Engineer: The target is the MJ1316 RNA cyclic group end recognition domain-containing protein from Glomeromycetes: MSKVQRLKPAHKIYERLLWDQDCISGANFVIGYEDRFLGIMEATREEFESEEIPFHRVRYFKDVETGQHIWDREKRIDLITRIVL

The starting nanobody, numbered sequentially: EVQLVESGGGLVQTGGSLRLSCTASGSNIKYYDLGWYRQVPGTQYELVAGITPGGKPFYEDSVKGRFTISRDNAKNTLYLQMNSLKPEDTGMYYCAGRLPGSTTNSWGQGTQVTVSS

In silico complex, binder last:
Amino acid sequence: MSKVQRLKPAHKIYERLLWDQDCISGANFVIGYEDRFLGIMEATREEFESEEIPFHRVRYFKDVETGQHIWDREKRIDLITRIVL
Amino acid sequence: EVQLVESGGGLVQTGGSLRLSCTASGSNIKYYDLGWYRQVPGTQYELVAGITPGGKPFYEDSVKGRFTISRDNAKNTLYLQMNSLKPEDTGMYYCAGRLPGSTTNSWGQGTQVTVSS
Repeated sequence: MSKVQRLKPAHKIYERLLWDQDCISGANFVIGYEDRFLGIMEATREEFESEEIPFHRVRYFKDVETGQHIWDREKRIDLITRIVL
Repeated sequence: EVQLVESGGGLVQTGGSLRLSCTASGSNIKYYDLGWYRQVPGTQYELVAGITPGGKPFYEDSVKGRFTISRDNAKNTLYLQMNSLKPEDTGMYYCAGRLPGSTTNSWGQGTQVTVSS
């Protein structure tokens, strides 16, 4: 019994955001990541993929329309995984 | 609005191969996230494979190493090469496309794949 599930890794959340038809839809989102020199930065999907930003640097996924963090590594937020009903 | 039509399904024995095609019209697929989904009657859809506009493929674990997704933007066509087929791969296979940032997919009508033991 766990009050908080293990936080799913960023790459699995990314896959669900792109391809899962039954979760919080693949709505418009941005990727927050840590740059070694600039601190926390945000990227669009296009930028994230073209710049090949590694998943271990990802800090959060954020819904663009609401500004809500739908997954957040430090705050341990995961609004994607727990919506299976 | 993009329209998608699947073809290439059929009956094949375990260990066999099939190649599915999905031809698009009404829009240029080069901007789309494109995917193959499958459903066995009475179950939920599951992603089989997806490919981004930049060509990055994603595969469900159960098909990795056996299936290959590809896109030919010049022919406005998405492909799924399915090798080493198993009875568990049996289902209706759907092509689906979505522009990045959109909340809705366009779906094809499906093509049946049946793998006999």

Where does it sit?

Analyst: On a mostly helical site, with target Leu18, Trp19 and Gln21 on one side and Arg45 and Glu49 on the other. Structures and binding outcomes alike are computed, not measured.

Engineer: The first trial combines I51G, R98A and N105G. CDR2's Ile51 grazes target Trp19. In CDR3, Arg98 hydrogen-bonds to the target's Leu17 and Leu18 backbone, and Asn105 to its Gln21. Should I prioritize it?

Analyst: No, predicted binding falls sharply, with no credible pose. Removing both hydrogen-bonding side chains may explain that.

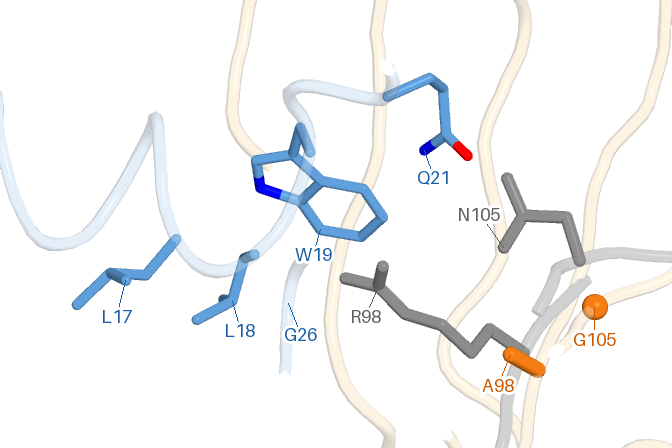
R98A and N105G, overlaid on the earlier pose near target Leu17, Leu18 and Gln21, with old side chains gray, new ones orange and target residues blue. Each close-up shows one of several predicted models, with close polar atoms joined by dashes; the text counts only contacts that most of the models share.

Engineer: Can I safely order T52N, S102N and T103N? CDR2's Thr52 rests against target Glu49, Ser102 has no steady partner, and Thr103 brushes target Ala27.

Analyst: No, binding likely drops steeply, and the pose is uncertain. Asparagine may fit Thr52's spot poorly, though that edit isn't isolated.

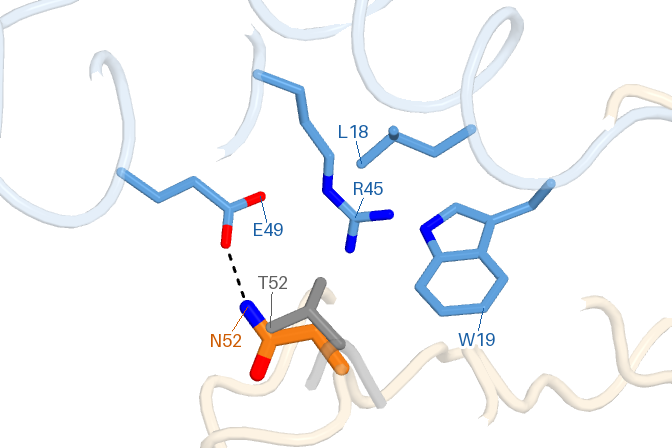
T52N near target Arg45 and Glu49.

Engineer: Are F58L, T103E and N105I favourable together? CDR2's Phe58 contacts target Tyr14, Glu15, Leu18 and Trp19; Thr103 and Asn105 sit as before.

Analyst: Strongly unfavourable in the prediction, with no reliable pose. Leucine may cover that patch less well than a ring.

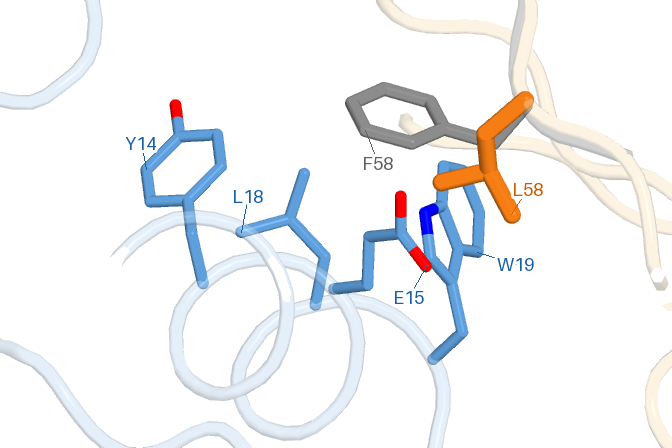
F58L, overlaid on the earlier pose by target Tyr14, Glu15, Leu18 and Trp19.

Engineer: CDR3's Pro100 skims target Arg45. Does the binder attach better after P100W?

Analyst: No, it is predicted to attach far less well, without a settled pose. Tryptophan may be too bulky here.

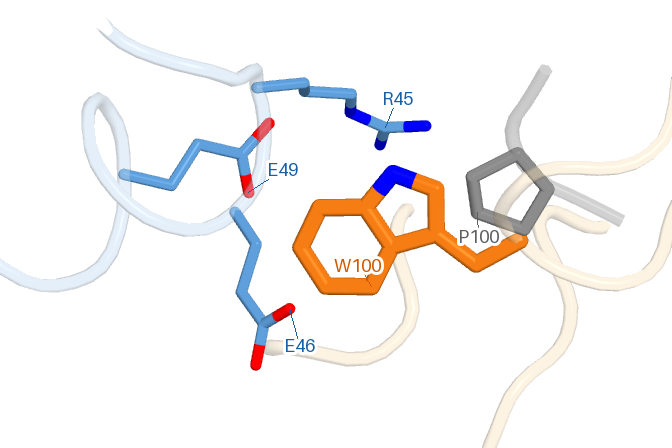
P100W near target Arg45, Glu46 and Glu49.

Engineer: Would G54Y with T103S mature affinity? CDR2's Gly54 has no steady contact, and Thr103 grazes target Ala27.

Analyst: Yes, predicted affinity improves, making this the current lead. Tyr54 lies against target Arg45, Glu46 and Glu49, while Ser103 brushes target Ile24. A ring covering those long side chains plausibly helps, but the edits aren't separated.

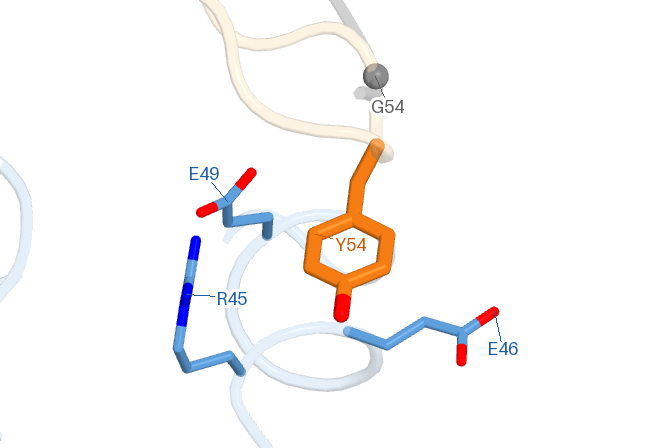
G54Y beside target Arg45, Glu46 and Glu49.

Engineer: Should I prioritize adding T52A, K56R and P100Q? Thr52 now hydrogen-bonds to target Glu49, which CDR2's Lys56 also touches; Pro100 skims target Arg45.

Analyst: No, computed binding falls heavily and no convincing pose emerges. Alanine cannot make Thr52's hydrogen bond, one possible cause.

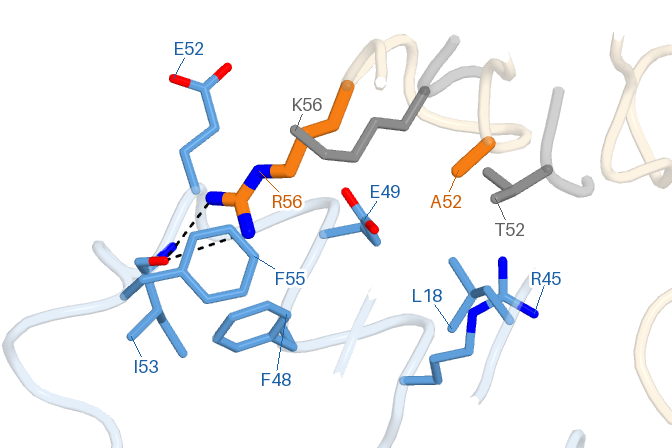
K56R and T52A around target Glu49 and Phe55.

Engineer: Can I order L34P, T52V and Y54N without losing binding? CDR1's Leu34 grazes target Trp19, Thr52 bonds to target Glu49, and Tyr54 covers target Arg45, Glu46 and Glu49.

Analyst: No, expect a large drop, with the pose unresolved. A hydroxyl and a ring both disappear, and proline may distort the backbone.

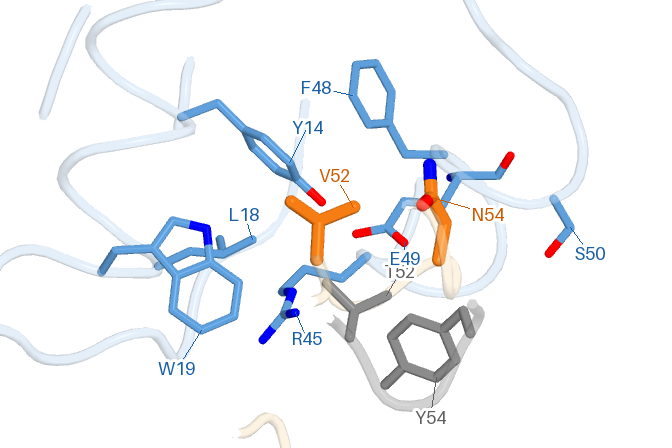
T52V and Y54N, overlaid on the earlier pose near target Arg45 and Glu49.

Engineer: Is the combination G35W, Y54R and R98V favourable? CDR1's Gly35 skims target Trp19, Tyr54 covers the target's Arg45 patch, and Arg98 bonds to target backbone.

Analyst: Very unfavourable as modelled, with no dependable pose. Tryptophan could crowd target Trp19, arginine could repel target Arg45, and valine has no side-chain hydrogen-bond donor.

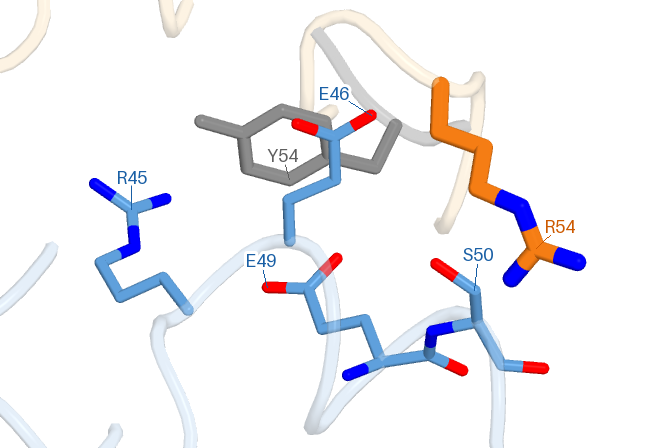
Y54R, overlaid on the earlier pose near target Arg45, Glu46 and Glu49.

Engineer: Does it attach better with P100L and G101Y? Pro100 brushes target Arg45, and Gly101 target Ala27 and Asn28.

Analyst: No, it is predicted to attach about as before, so neither edit is kept. Leu100 still grazes target Arg45, and Tyr101 leans on it. Binder Arg98 also nears that like charge, perhaps offsetting any gain.

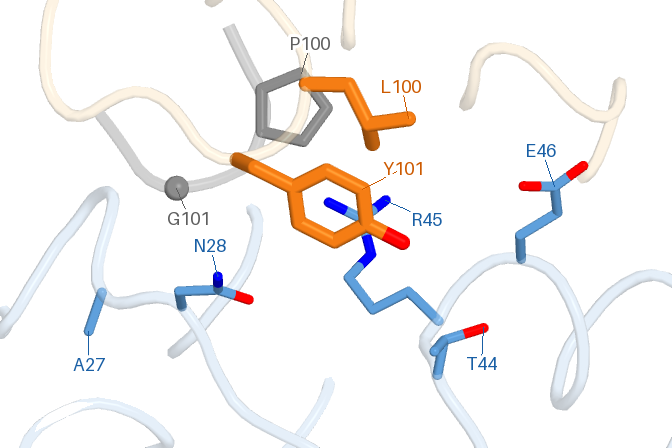
G101Y and P100L near target Ala27, Asn28 and Arg45.

Engineer: Would K30R, G101Y and N105F mature affinity? CDR1's Lys30 has no steady partner, Gly101 skims target Ala27 and Asn28, and Asn105 now only grazes target Gln21.

Analyst: Yes, modelled affinity rises, and all three join the current lead. Phe105 settles against target Trp19 and Gln21, while Arg30 and Tyr101 add no firm contact. Binder Arg98 now presses on target Leu18, though close to target Arg45. Phe105's added surface is the likeliest contributor, but remains unproven.

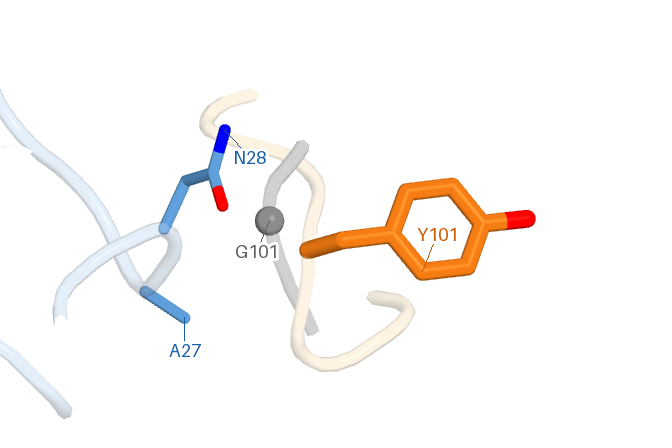
G101Y near target Ala27 and Asn28.

Engineer: Should I prioritize P53D? CDR2's Pro53 makes no steady target contact.

Analyst: No, predicted binding plunges and the pose becomes unreliable. Contacts don't explain it; proline may shape the loop carrying Thr52 and Tyr54.

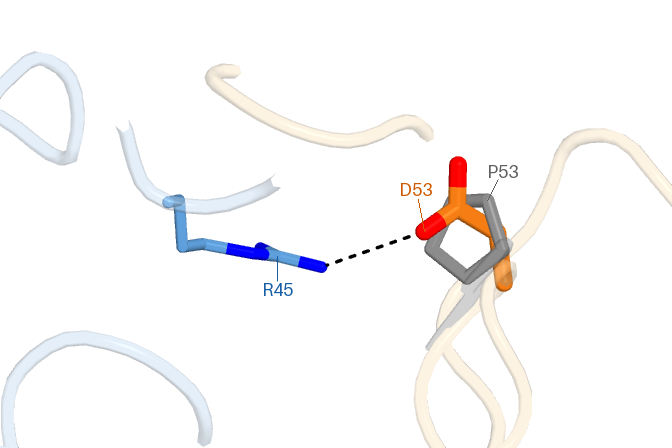
P53D near target Arg45.

Engineer: Can I safely order D33M with T52K? CDR1's Asp33 touches target Trp19 and forms a salt bridge with target Arg45; Thr52 bonds to target Glu49.

Analyst: No, binding should drop substantially, with no trustworthy pose. Methionine cannot form the bridge, and lysine may be too long despite complementing the glutamate's charge.

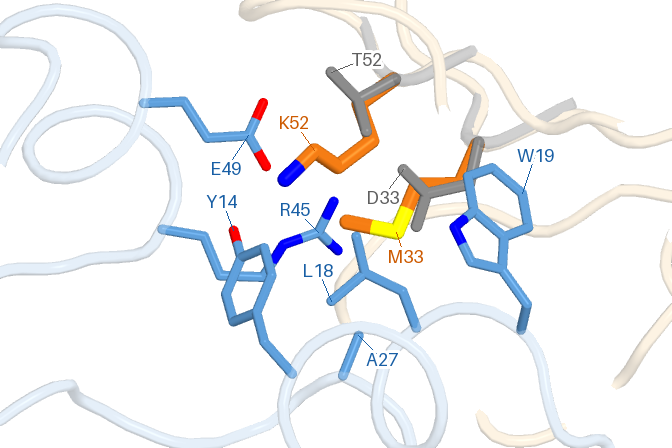
T52K and D33M, overlaid on the earlier pose near target Trp19, Arg45 and Glu49.

Engineer: Is P100L alone favourable? Pro100 now brushes target Ala27 and Arg45.

Analyst: It looks neutral in the prediction and isn't kept. Leu100 grazes target Arg45, while binder Tyr54 loses its packing there. The position apparently tolerates leucine, unlike the larger tryptophan.

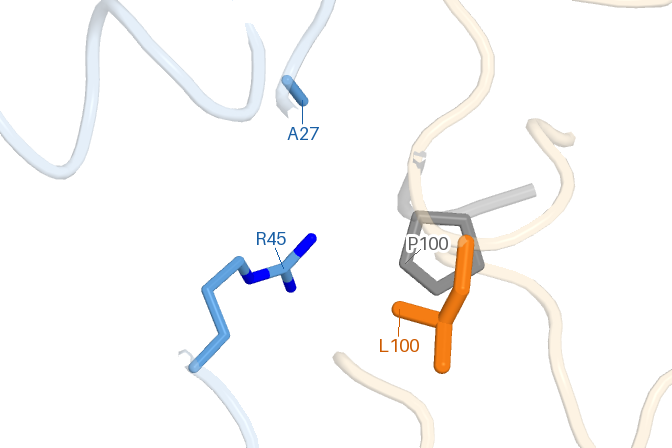
P100L near target Ala27 and Arg45.

Engineer: CDR2's Pro57 has no steady partner. Does the binder attach better after P57T?

Analyst: Yes, it is predicted to attach better, and becomes the current lead. Thr57 has no steady partner either, so contacts don't explain the gain. Freeing the backbone might help neighbouring Lys56 and Phe58 settle.

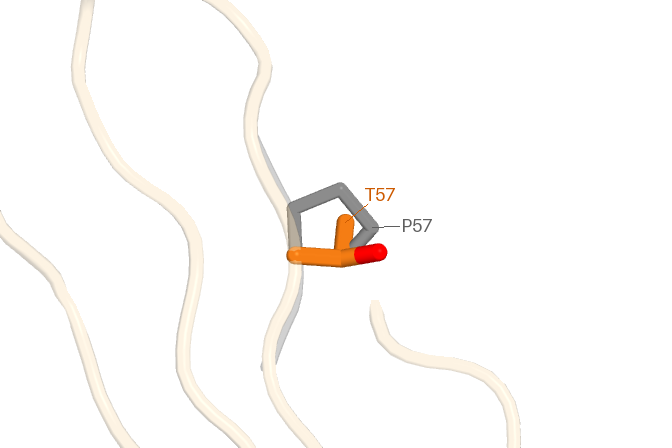
P57T, with no target residue close enough to draw.

Engineer: Would L34W, F58M and S103L mature affinity? Leu34 grazes target Trp19, Phe58 covers target Tyr14, Glu15, Leu18 and Trp19, and Ser103 now rests against target Ile24.

Analyst: No, they erode predicted affinity severely. Trp34 and Met58 keep the same partners, while Leu103 shifts to target Ala27. Contacts reveal little, though flexible methionine may fit less snugly than a ring.

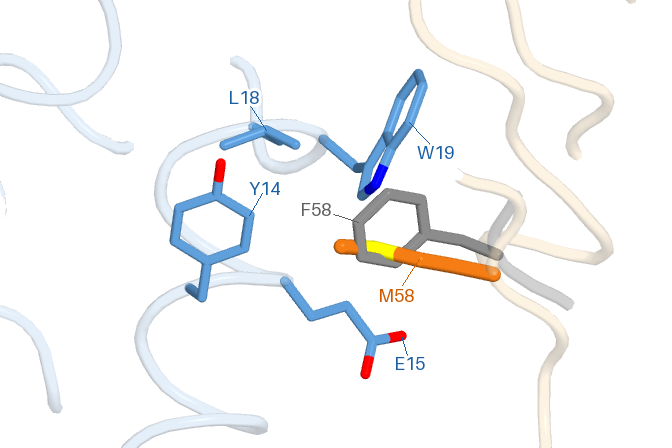
F58M against target Tyr14, Glu15, Leu18 and Trp19.

Engineer: Should I prioritize D33G with G35V? Asp33 bridges to target Arg45, and both residues touch target Trp19, Gly35 only lightly.

Analyst: No, computed binding falls sharply, leaving no clear pose. The salt bridge is removed, and valine may crowd the target tryptophan.

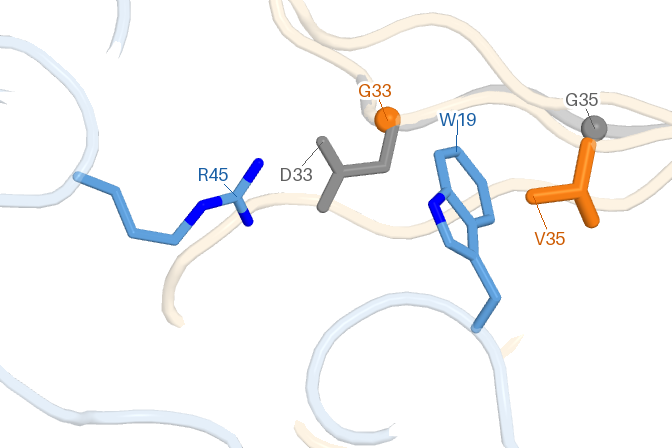
D33G and G35V, overlaid on the earlier pose near target Trp19 and Arg45.

Engineer: Which design is best overall?

Analyst: The one carrying K30R, G54Y, P57T, G101Y, T103S and N105F, predicted to bind far better than the start, with a confident interface: EVQLVESGGGLVQTGGSLRLSCTASGSNIRYYDLGWYRQVPGTQYELVAGITPYGKTFYEDSVKGRFTISRDNAKNTLYLQMNSLKPEDTGMYYCAGRLPYSSTFSWGQGTQVTVSS

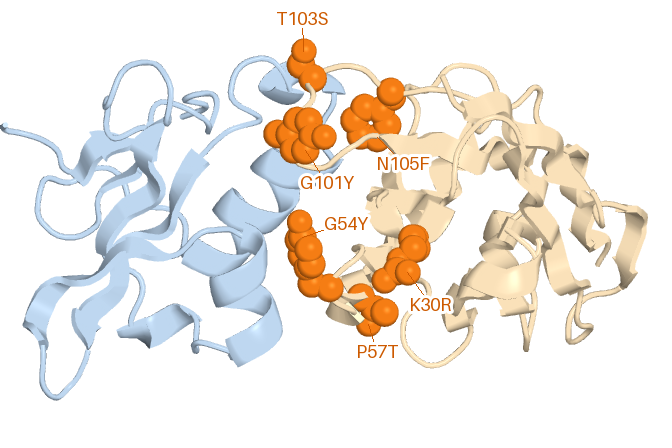
The final complex, target pale blue and binder pale orange, with changed side chains as orange spheres.

Engineer: What does this target want from a binder?

Analyst: The predictions favor surrounding target Trp19 with binder Asp33, Tyr37, Leu47 and Phe58, with Asp33 also pairing with target Arg45. They favor Thr52's hydroxyl, Tyr54's ring and Lys56 around target Glu49, and Arg98 reaching the target's Leu18 backbone. Aromatic Phe105 and Trp107 cover target Gln21, while small Ser103 meets target Ile24. Away from direct contact, they favor proline at 53 and threonine at 57.

Avoid tryptophan at 100 and aspartate at 53, each predicted to be very costly alone. Replacing Asp33, Thr52, Phe58 or Arg98, or enlarging Gly35, also looks risky, though those edits appear only in combinations.